A binder to this largely helical site on the quinol monooxygenase YgiN, from Pseudomonadota, faced a problem of mixed chemistry. Alanines offered little nonpolar surface to grip, and among them lay charged side chains that are costly to withdraw from water.

The target sequence was: MIVIAGFYRFPVDQLEAVRPAMAKMIELSRAEPGCSHYAFSHDVVEPGLVRVSEAWQDEDALQAHATSAHMAEWRAASAAHGIHDRTITAYEVSGSRSL

The starting binder was a nanobody (VHH): QVQLQESGGGLVQAGGSLRLSCAASGRTSGIEAMGWFRQAPGKEREFVAAVVWNSGSTYNADSVKGRFTISRDNAKNTVSLQMNSLKPEDTAVYYCAAQSLFDDWFDGFDYWGQGTQVTVSS

All structures and outcomes here came from prediction, and no affinity was measured. Residues are numbered sequentially along each chain, not by an antibody scheme. Every edit was made in the binder, and each candidate was built from and compared with the current lead, initially the starting nanobody.

The first candidate, Ser55→Gly/Asp107→Ser/Phe109→Tyr, was expected to reduce affinity sharply. In the current lead, Ser55 of CDR2 hydrogen-bonded to target Glu73, while in CDR3 Asp107 formed a salt bridge with target Arg86 and Phe109 rested on target Ala79. The candidate could not be placed reliably on the target. Removing the hydroxyl and the charge may have mattered, but no edit could be singled out.

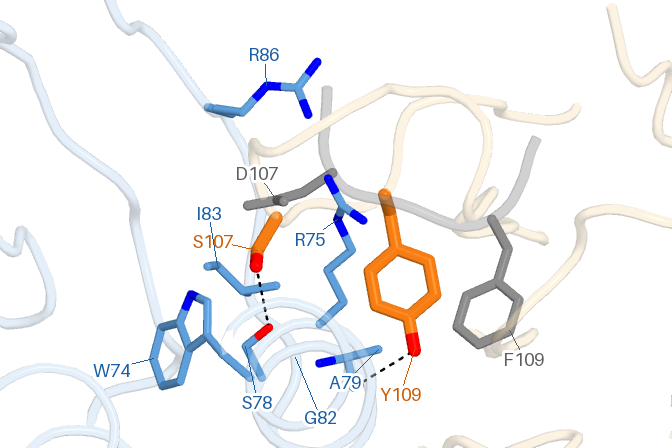
Asp107→Ser/Phe109→Tyr near target Arg75, Ala79 and Arg86, with old side chains gray, new ones orange and target residues blue. Throughout, dashed lines are the polar contacts of just the one model drawn; the text follows the consensus of the predictions, so the two can differ.

Trp105→Tyr was expected to leave affinity about the same. Like tryptophan, tyrosine at this CDR3 position lay against target Leu62 and Ala66 and made a backbone hydrogen bond to target Arg75. The smaller ring apparently did the same work, and the edit was not kept.

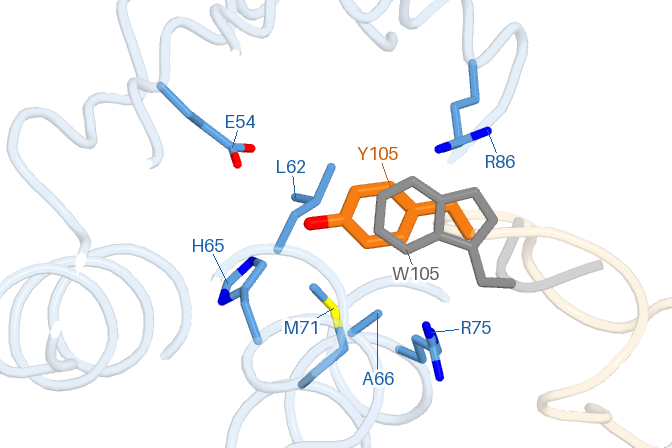
Trp105→Tyr beside target Leu62, Ala66 and Arg75.

Ala33→Ile, in CDR1, was expected to enhance affinity. Alanine had made no consistent contact, whereas isoleucine reached target Arg75 and Ala76. Its longer, branched side chain probably filled space beside the target's alanine methyl group and the nonpolar stem of its arginine. This candidate became the current lead.

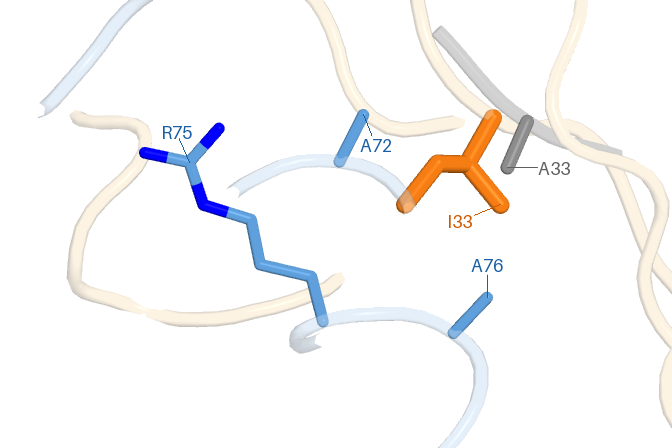
Ala33→Ile beside target Ala72, Arg75 and Ala76.

With Val52→Pro, a large reduction in affinity was expected. This CDR2 valine had sat against target Ala72 and Glu73, and no dependable binding geometry emerged without it. Proline restricts the backbone and lacks an amide hydrogen, so it may have disturbed the loop as well as the packing.

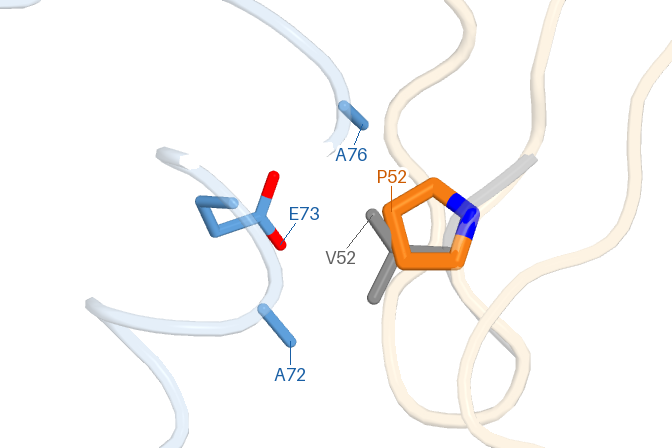
Val52→Pro superimposed on the current lead's pose, near target Ala72, Glu73 and Ala76.

Ile33→Ala/Ser57→Thr/Asp107→Glu was expected to reduce affinity greatly. Position 33 lost its packing against target Arg75 and Ala76. However, Thr57 preserved serine's hydrogen bond to target Glu73, and Glu107 turned a now marginal contact with target Arg86 into packing and a salt bridge. Binder Gln99 and Phe109 also gained packing. Losing isoleucine plausibly contributed, but the contacts did not explain so large a decline.

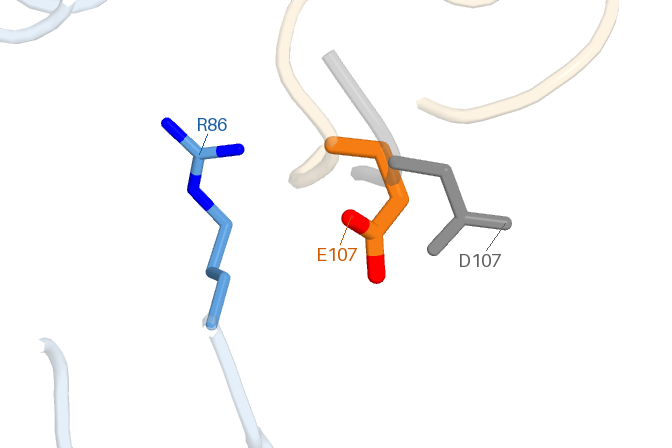
Asp107→Glu beside target Arg86.

Ser55→Asp was expected to reduce affinity steeply. Serine had hydrogen-bonded to target Glu73, and the candidate yielded no credible complex. Aspartate would put a carboxylate beside another carboxylate, probably exchanging a hydrogen bond for repulsion.

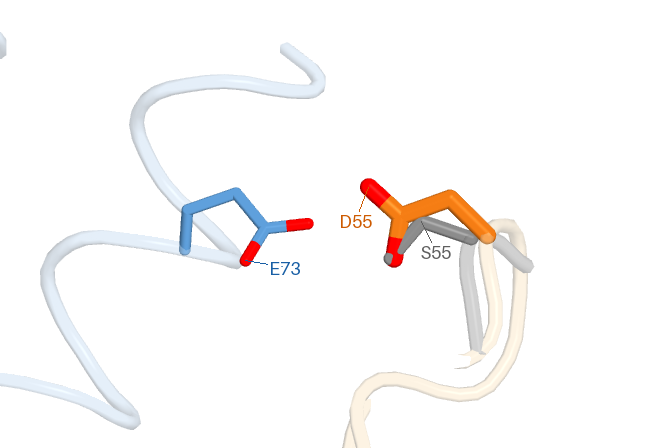
Ser55→Asp superimposed on the current lead's pose, near target Glu73.

For Glu32→Arg/Ile33→Val/Asp107→Asn, expected affinity was essentially unchanged. The salt bridge from Glu32 in CDR1 to target Arg75 disappeared, and Arg32 only grazed target Thr67 and Ala72. Val33 packed against target Ala72 and Ala76, while Asn107 stayed at the fringe of target Arg86. The bridge thus seemed dispensable in this combination, and valine may have stood in for isoleucine. The current lead was retained.

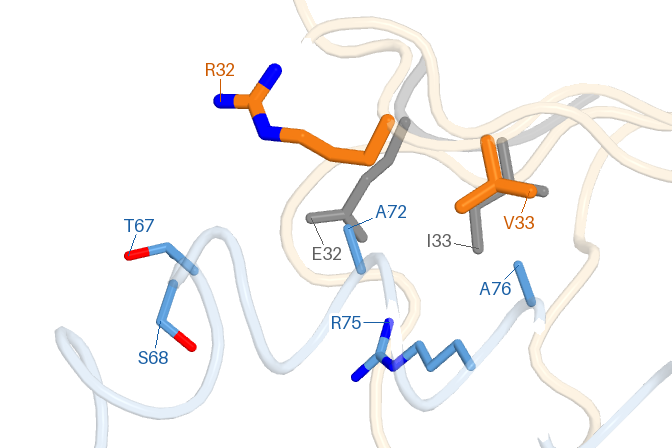
Glu32→Arg/Ile33→Val near target Thr67, Ala72, Arg75 and Ala76.

Ser57→Lys was expected to reduce affinity severely. Lysine might seem a natural partner for target Glu73, but it lost serine's hydrogen bond to that residue and lay near the similarly charged target Lys24. Binder Ser55 and Tyr59 lost their bonds to the glutamate too. Repulsion and added length probably unsettled CDR2, outweighing a regained salt bridge between binder Asp107 and target Arg86.

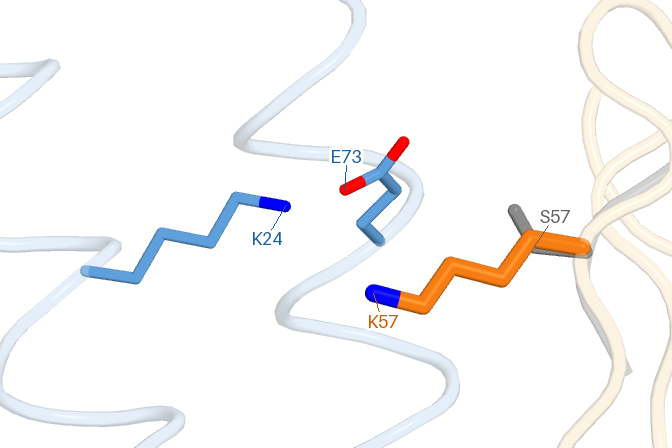
Ser57→Lys with target Lys24 and Glu73.

No appreciable change in affinity was expected from Trp105→Phe. In the current lead, tryptophan rested on target Ala66 and Arg75, whereas phenylalanine merely brushed these and target Gln63. Close packing by the larger ring therefore seemed to add little, although Trp105 stayed.

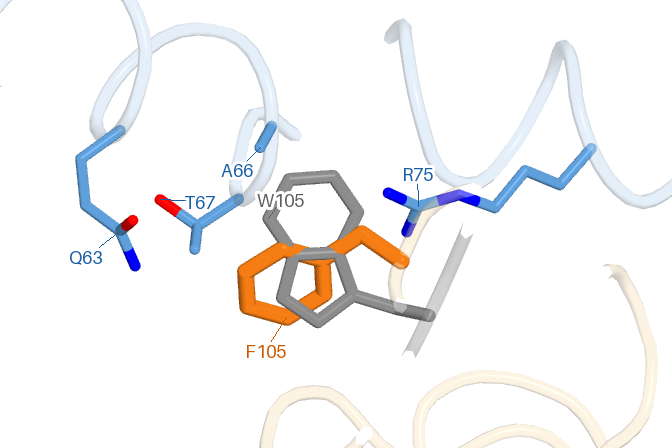
Trp105→Phe near target Gln63, Ala66 and Arg75.

Val52→Asn/Trp105→Tyr/Asp107→Trp was expected to reduce affinity substantially. No reliable arrangement remained in which to read new contacts. Since Tyr105 had been tolerated earlier, suspicion fell on polar asparagine replacing valine against target Ala72 and Glu73, or on bulky tryptophan near target Arg86.

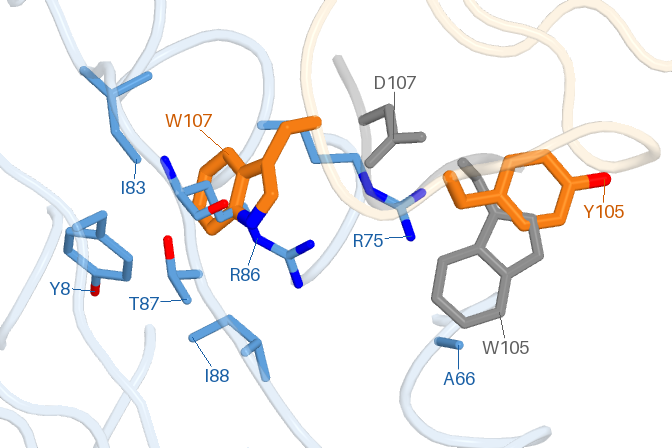
Trp105→Tyr/Asp107→Trp superimposed on the current lead's pose, near target Ala66, Arg75 and Arg86.

After Glu32→Gln/Gln99→Glu/Phe106→Asp, affinity was expected to hold steady. Position 32 gave up its salt bridge to target Arg75, but position 99 in CDR3, previously a faint contact, packed against that arginine and formed a new one. Asp106 kept only light contacts where phenylalanine had made packing and a backbone hydrogen bond with target Arg86. Gains and losses may have cancelled, and none of these edits was carried forward.

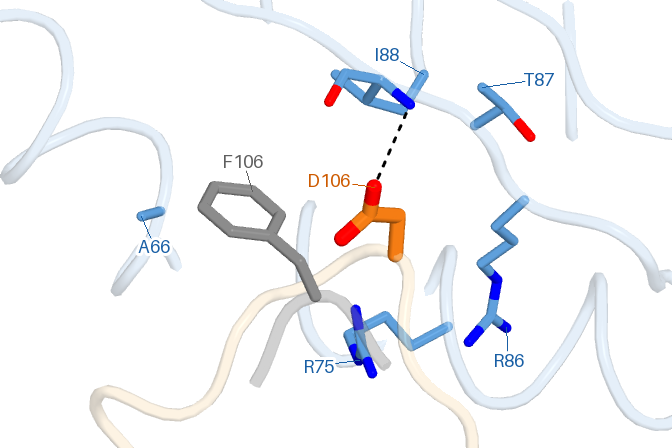
Phe106→Asp near target Arg75, Arg86 and Ile88.

Val52→Pro/Tyr59→Phe/Leu101→Tyr was expected to reduce affinity drastically. It removed the Tyr59 hydroxyl that bonded to target Glu73 and enlarged the CDR3 residue resting on target Thr67. The candidate had no trustworthy placement, but proline alone had already produced that result, so little could be learned about its companions.

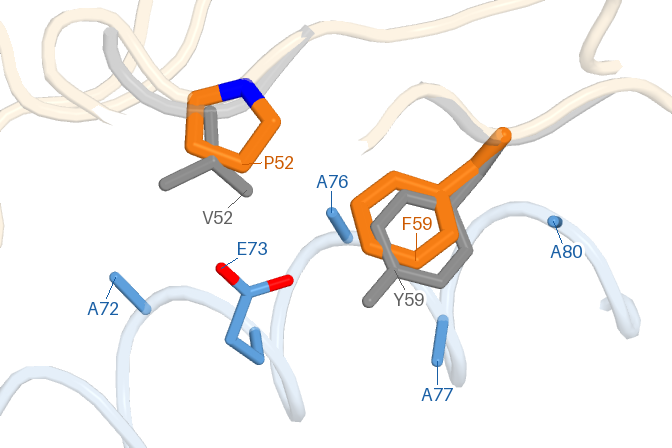
Val52→Pro/Tyr59→Phe superimposed on the current lead's pose, near target Ala72, Glu73, Ala76 and Ala77.

Val52→His/Trp105→Asp/Phe106→Asp brought a large reduction in expected affinity. The original residues had packed against target Ala72 and Glu73, Ala66 and Arg75, and Arg86, respectively, and the new complex was too uncertain to interpret. Replacing so much nonpolar surface with polar groups probably removed packing and made burial more costly.

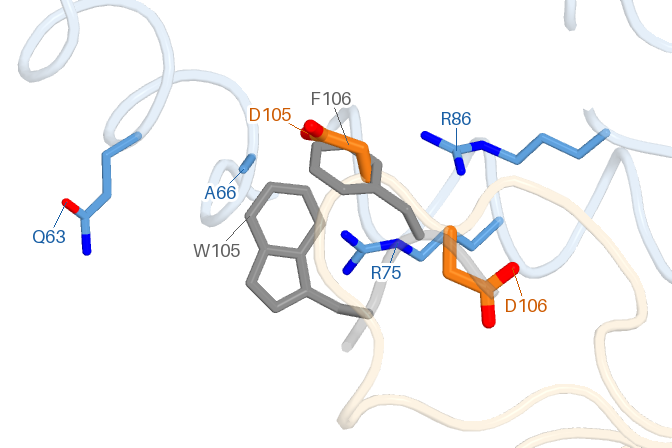
Trp105→Asp/Phe106→Asp near target Gln63, Ala66, Arg75 and Arg86.

Ser57→Asn/Asp104→Ala/Phe106→Thr was expected to enhance affinity. Asn57 kept the hydrogen bond to target Glu73 and added packing against it. Ala104 in CDR3 made a backbone hydrogen bond to target Arg75, where aspartate had made no lasting contact. Thr106 surrendered most of phenylalanine's contact with target Arg86, but binder Asp107 now packed there. A closer fit in CDR2 or a resettled CDR3 could have been responsible. All three edits passed together into the current lead.

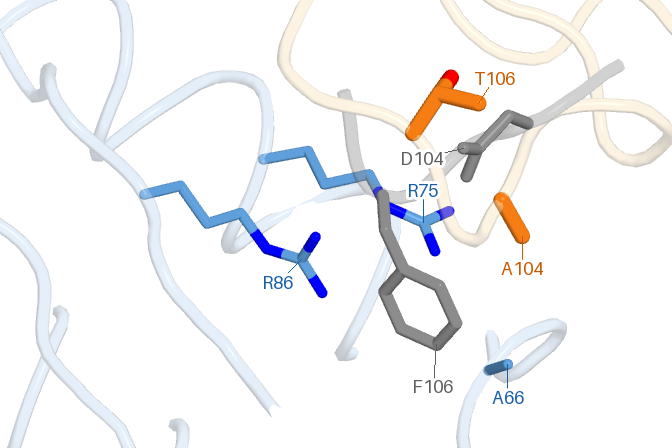
Asp104→Ala/Phe106→Thr near target Ala66, Arg75 and Arg86.

For Asn57→Glu/Tyr59→Met/Asp107→Asn, greatly reduced affinity was expected. The edits removed hydrogen-bond donors from around target Glu73, introduced a negative charge there, and neutralized the salt-bridge partner of target Arg86. No convincing complex was found. Asn107 had appeared in a neutral candidate, which made the CDR2 edits the likelier cause.

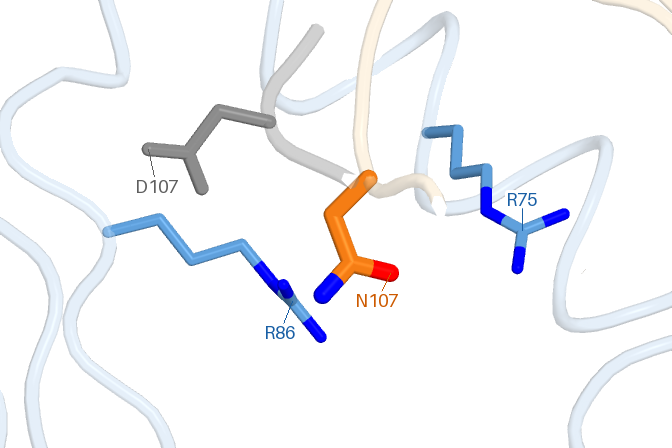
Asp107→Asn superimposed on the current lead's pose, near target Arg75 and Arg86.

Tyr59→Phe on its own was expected to reduce affinity. Phenylalanine preserved the ring's packing against target Ala76 and Ala77 but could not hydrogen-bond to target Glu73. Because the two residues differ only by a hydroxyl, this comparison pointed directly to the value of that bond.

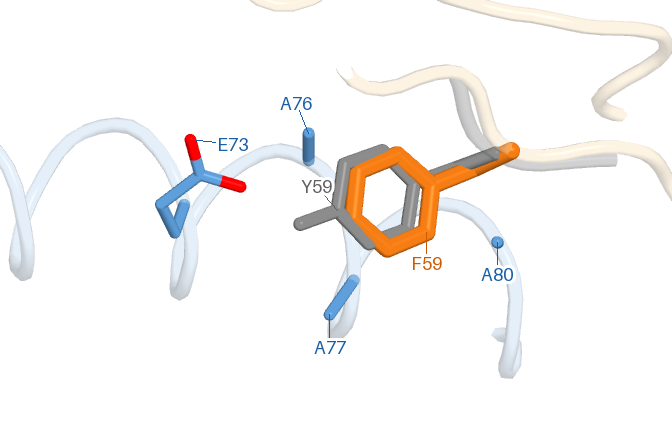
Tyr59→Phe beside target Glu73, Ala76 and Ala77.

Val52→His/Tyr59→Leu/Phe109→Tyr was expected to reduce affinity by a wide margin. The binder's position became uncertain. Leucine lacked the hydroxyl for target Glu73, and histidine may have fitted poorly where valine had met target Ala72. Phe109 had only skimmed target Ala79, though an effect from its replacement could not be excluded.

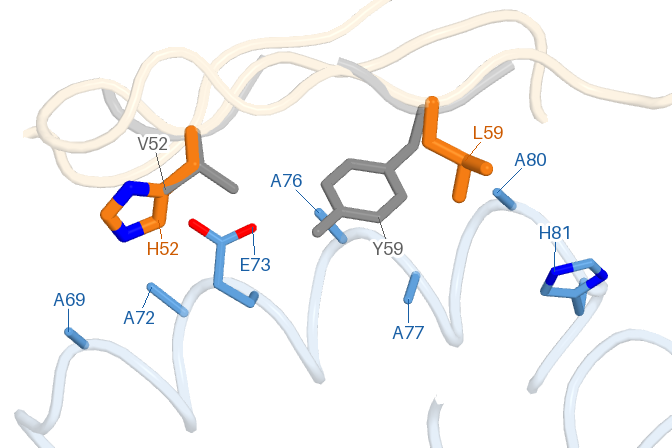
Val52→His/Tyr59→Leu superimposed on the current lead's pose, near target Ala72, Glu73, Ala76 and Ala77.

With Val52→Leu/Tyr59→Asn/Phe109→Asp, expected affinity fell steeply, and no clear binding mode emerged. Asparagine was probably too short to replace tyrosine across target Glu73, Ala76 and Ala77, while aspartate brought charge toward nonpolar target Ala79. Whether leucine alone could replace Val52 remained unknown.

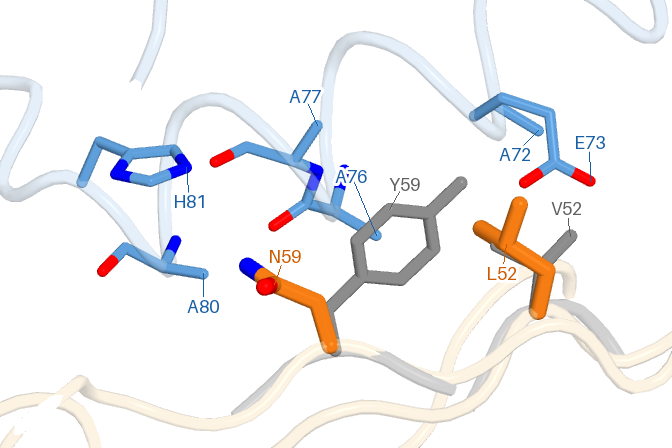
Val52→Leu/Tyr59→Asn superimposed on the current lead's pose, near target Ala72, Glu73, Ala76 and Ala77.

Ser55→Ala/Tyr59→Asp/Asp107→Glu was expected to reduce affinity heavily. The complex could not be modelled with confidence. Glu107 conserved the charge facing target Arg86, but the other edits stripped hydroxyls from around target Glu73 and replaced a packing ring with an acid. Lost hydrogen bonds and repulsion were plausible causes.

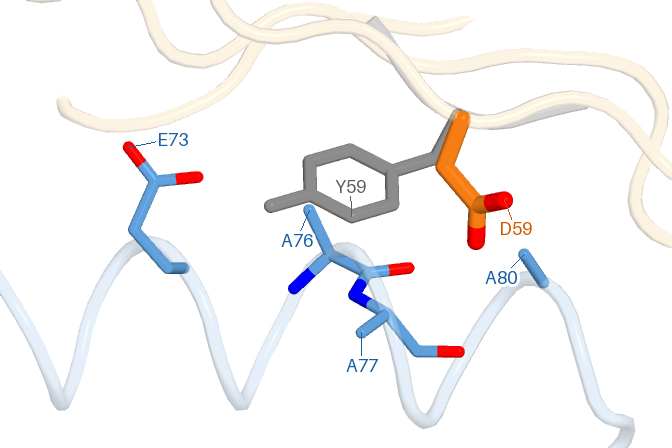
Tyr59→Asp superimposed on the current lead's pose, near target Glu73, Ala76 and Ala77.

The best design overall carried Ala33→Ile/Ser57→Asn/Asp104→Ala/Phe106→Thr. Together these edits were expected to enhance affinity greatly over the start, although confidence in the predicted interface was only moderate.

Its sequence was: QVQLQESGGGLVQAGGSLRLSCAASGRTSGIEIMGWFRQAPGKEREFVAAVVWNSGNTYNADSVKGRFTISRDNAKNTVSLQMNSLKPEDTAVYYCAAQSLFDAWTDGFDYWGQGTQVTVSS

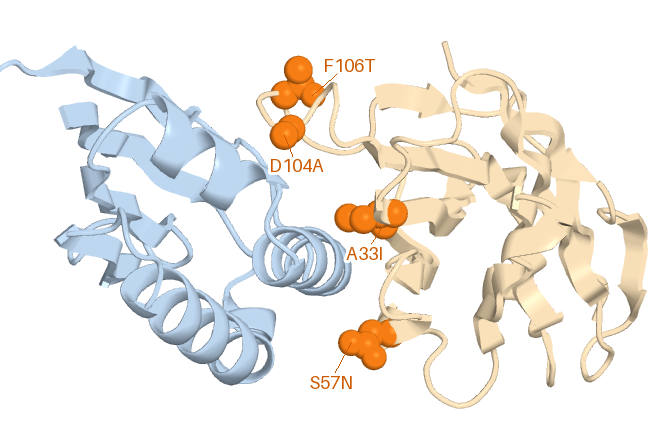
The whole final complex, with the target pale blue, the binder pale orange and side chains that differ from the start as orange spheres.

The predictions favored, above all, a binder that surrounded target Glu73 with neutral hydrogen-bond donors: Ser55, Asn57 and Tyr59, whose ring also covered target Ala76 and Ala77. Beside these they favored branched nonpolar side chains, with Ile33 against target Arg75 and Ala76, and Val52 against target Ala72 and Glu73. In the framework, Phe47 covered target Ala79 and Ala80 and Asp62 hydrogen-bonded to target Gln14, though neither was varied.

CDR3 appeared more accommodating. Position 105 accepted each aromatic residue tried alone, and the best design combined small residues at 104 and 106 with Asp107 opposite target Arg86. The salt bridge to target Arg75 could move or disappear in combinations that cost little predicted affinity. The predictions disfavored acids in CDR2 near target Glu73, lysine at binder position 57 near target Lys24, proline at binder position 52, and loss of the binder's Tyr59 hydroxyl.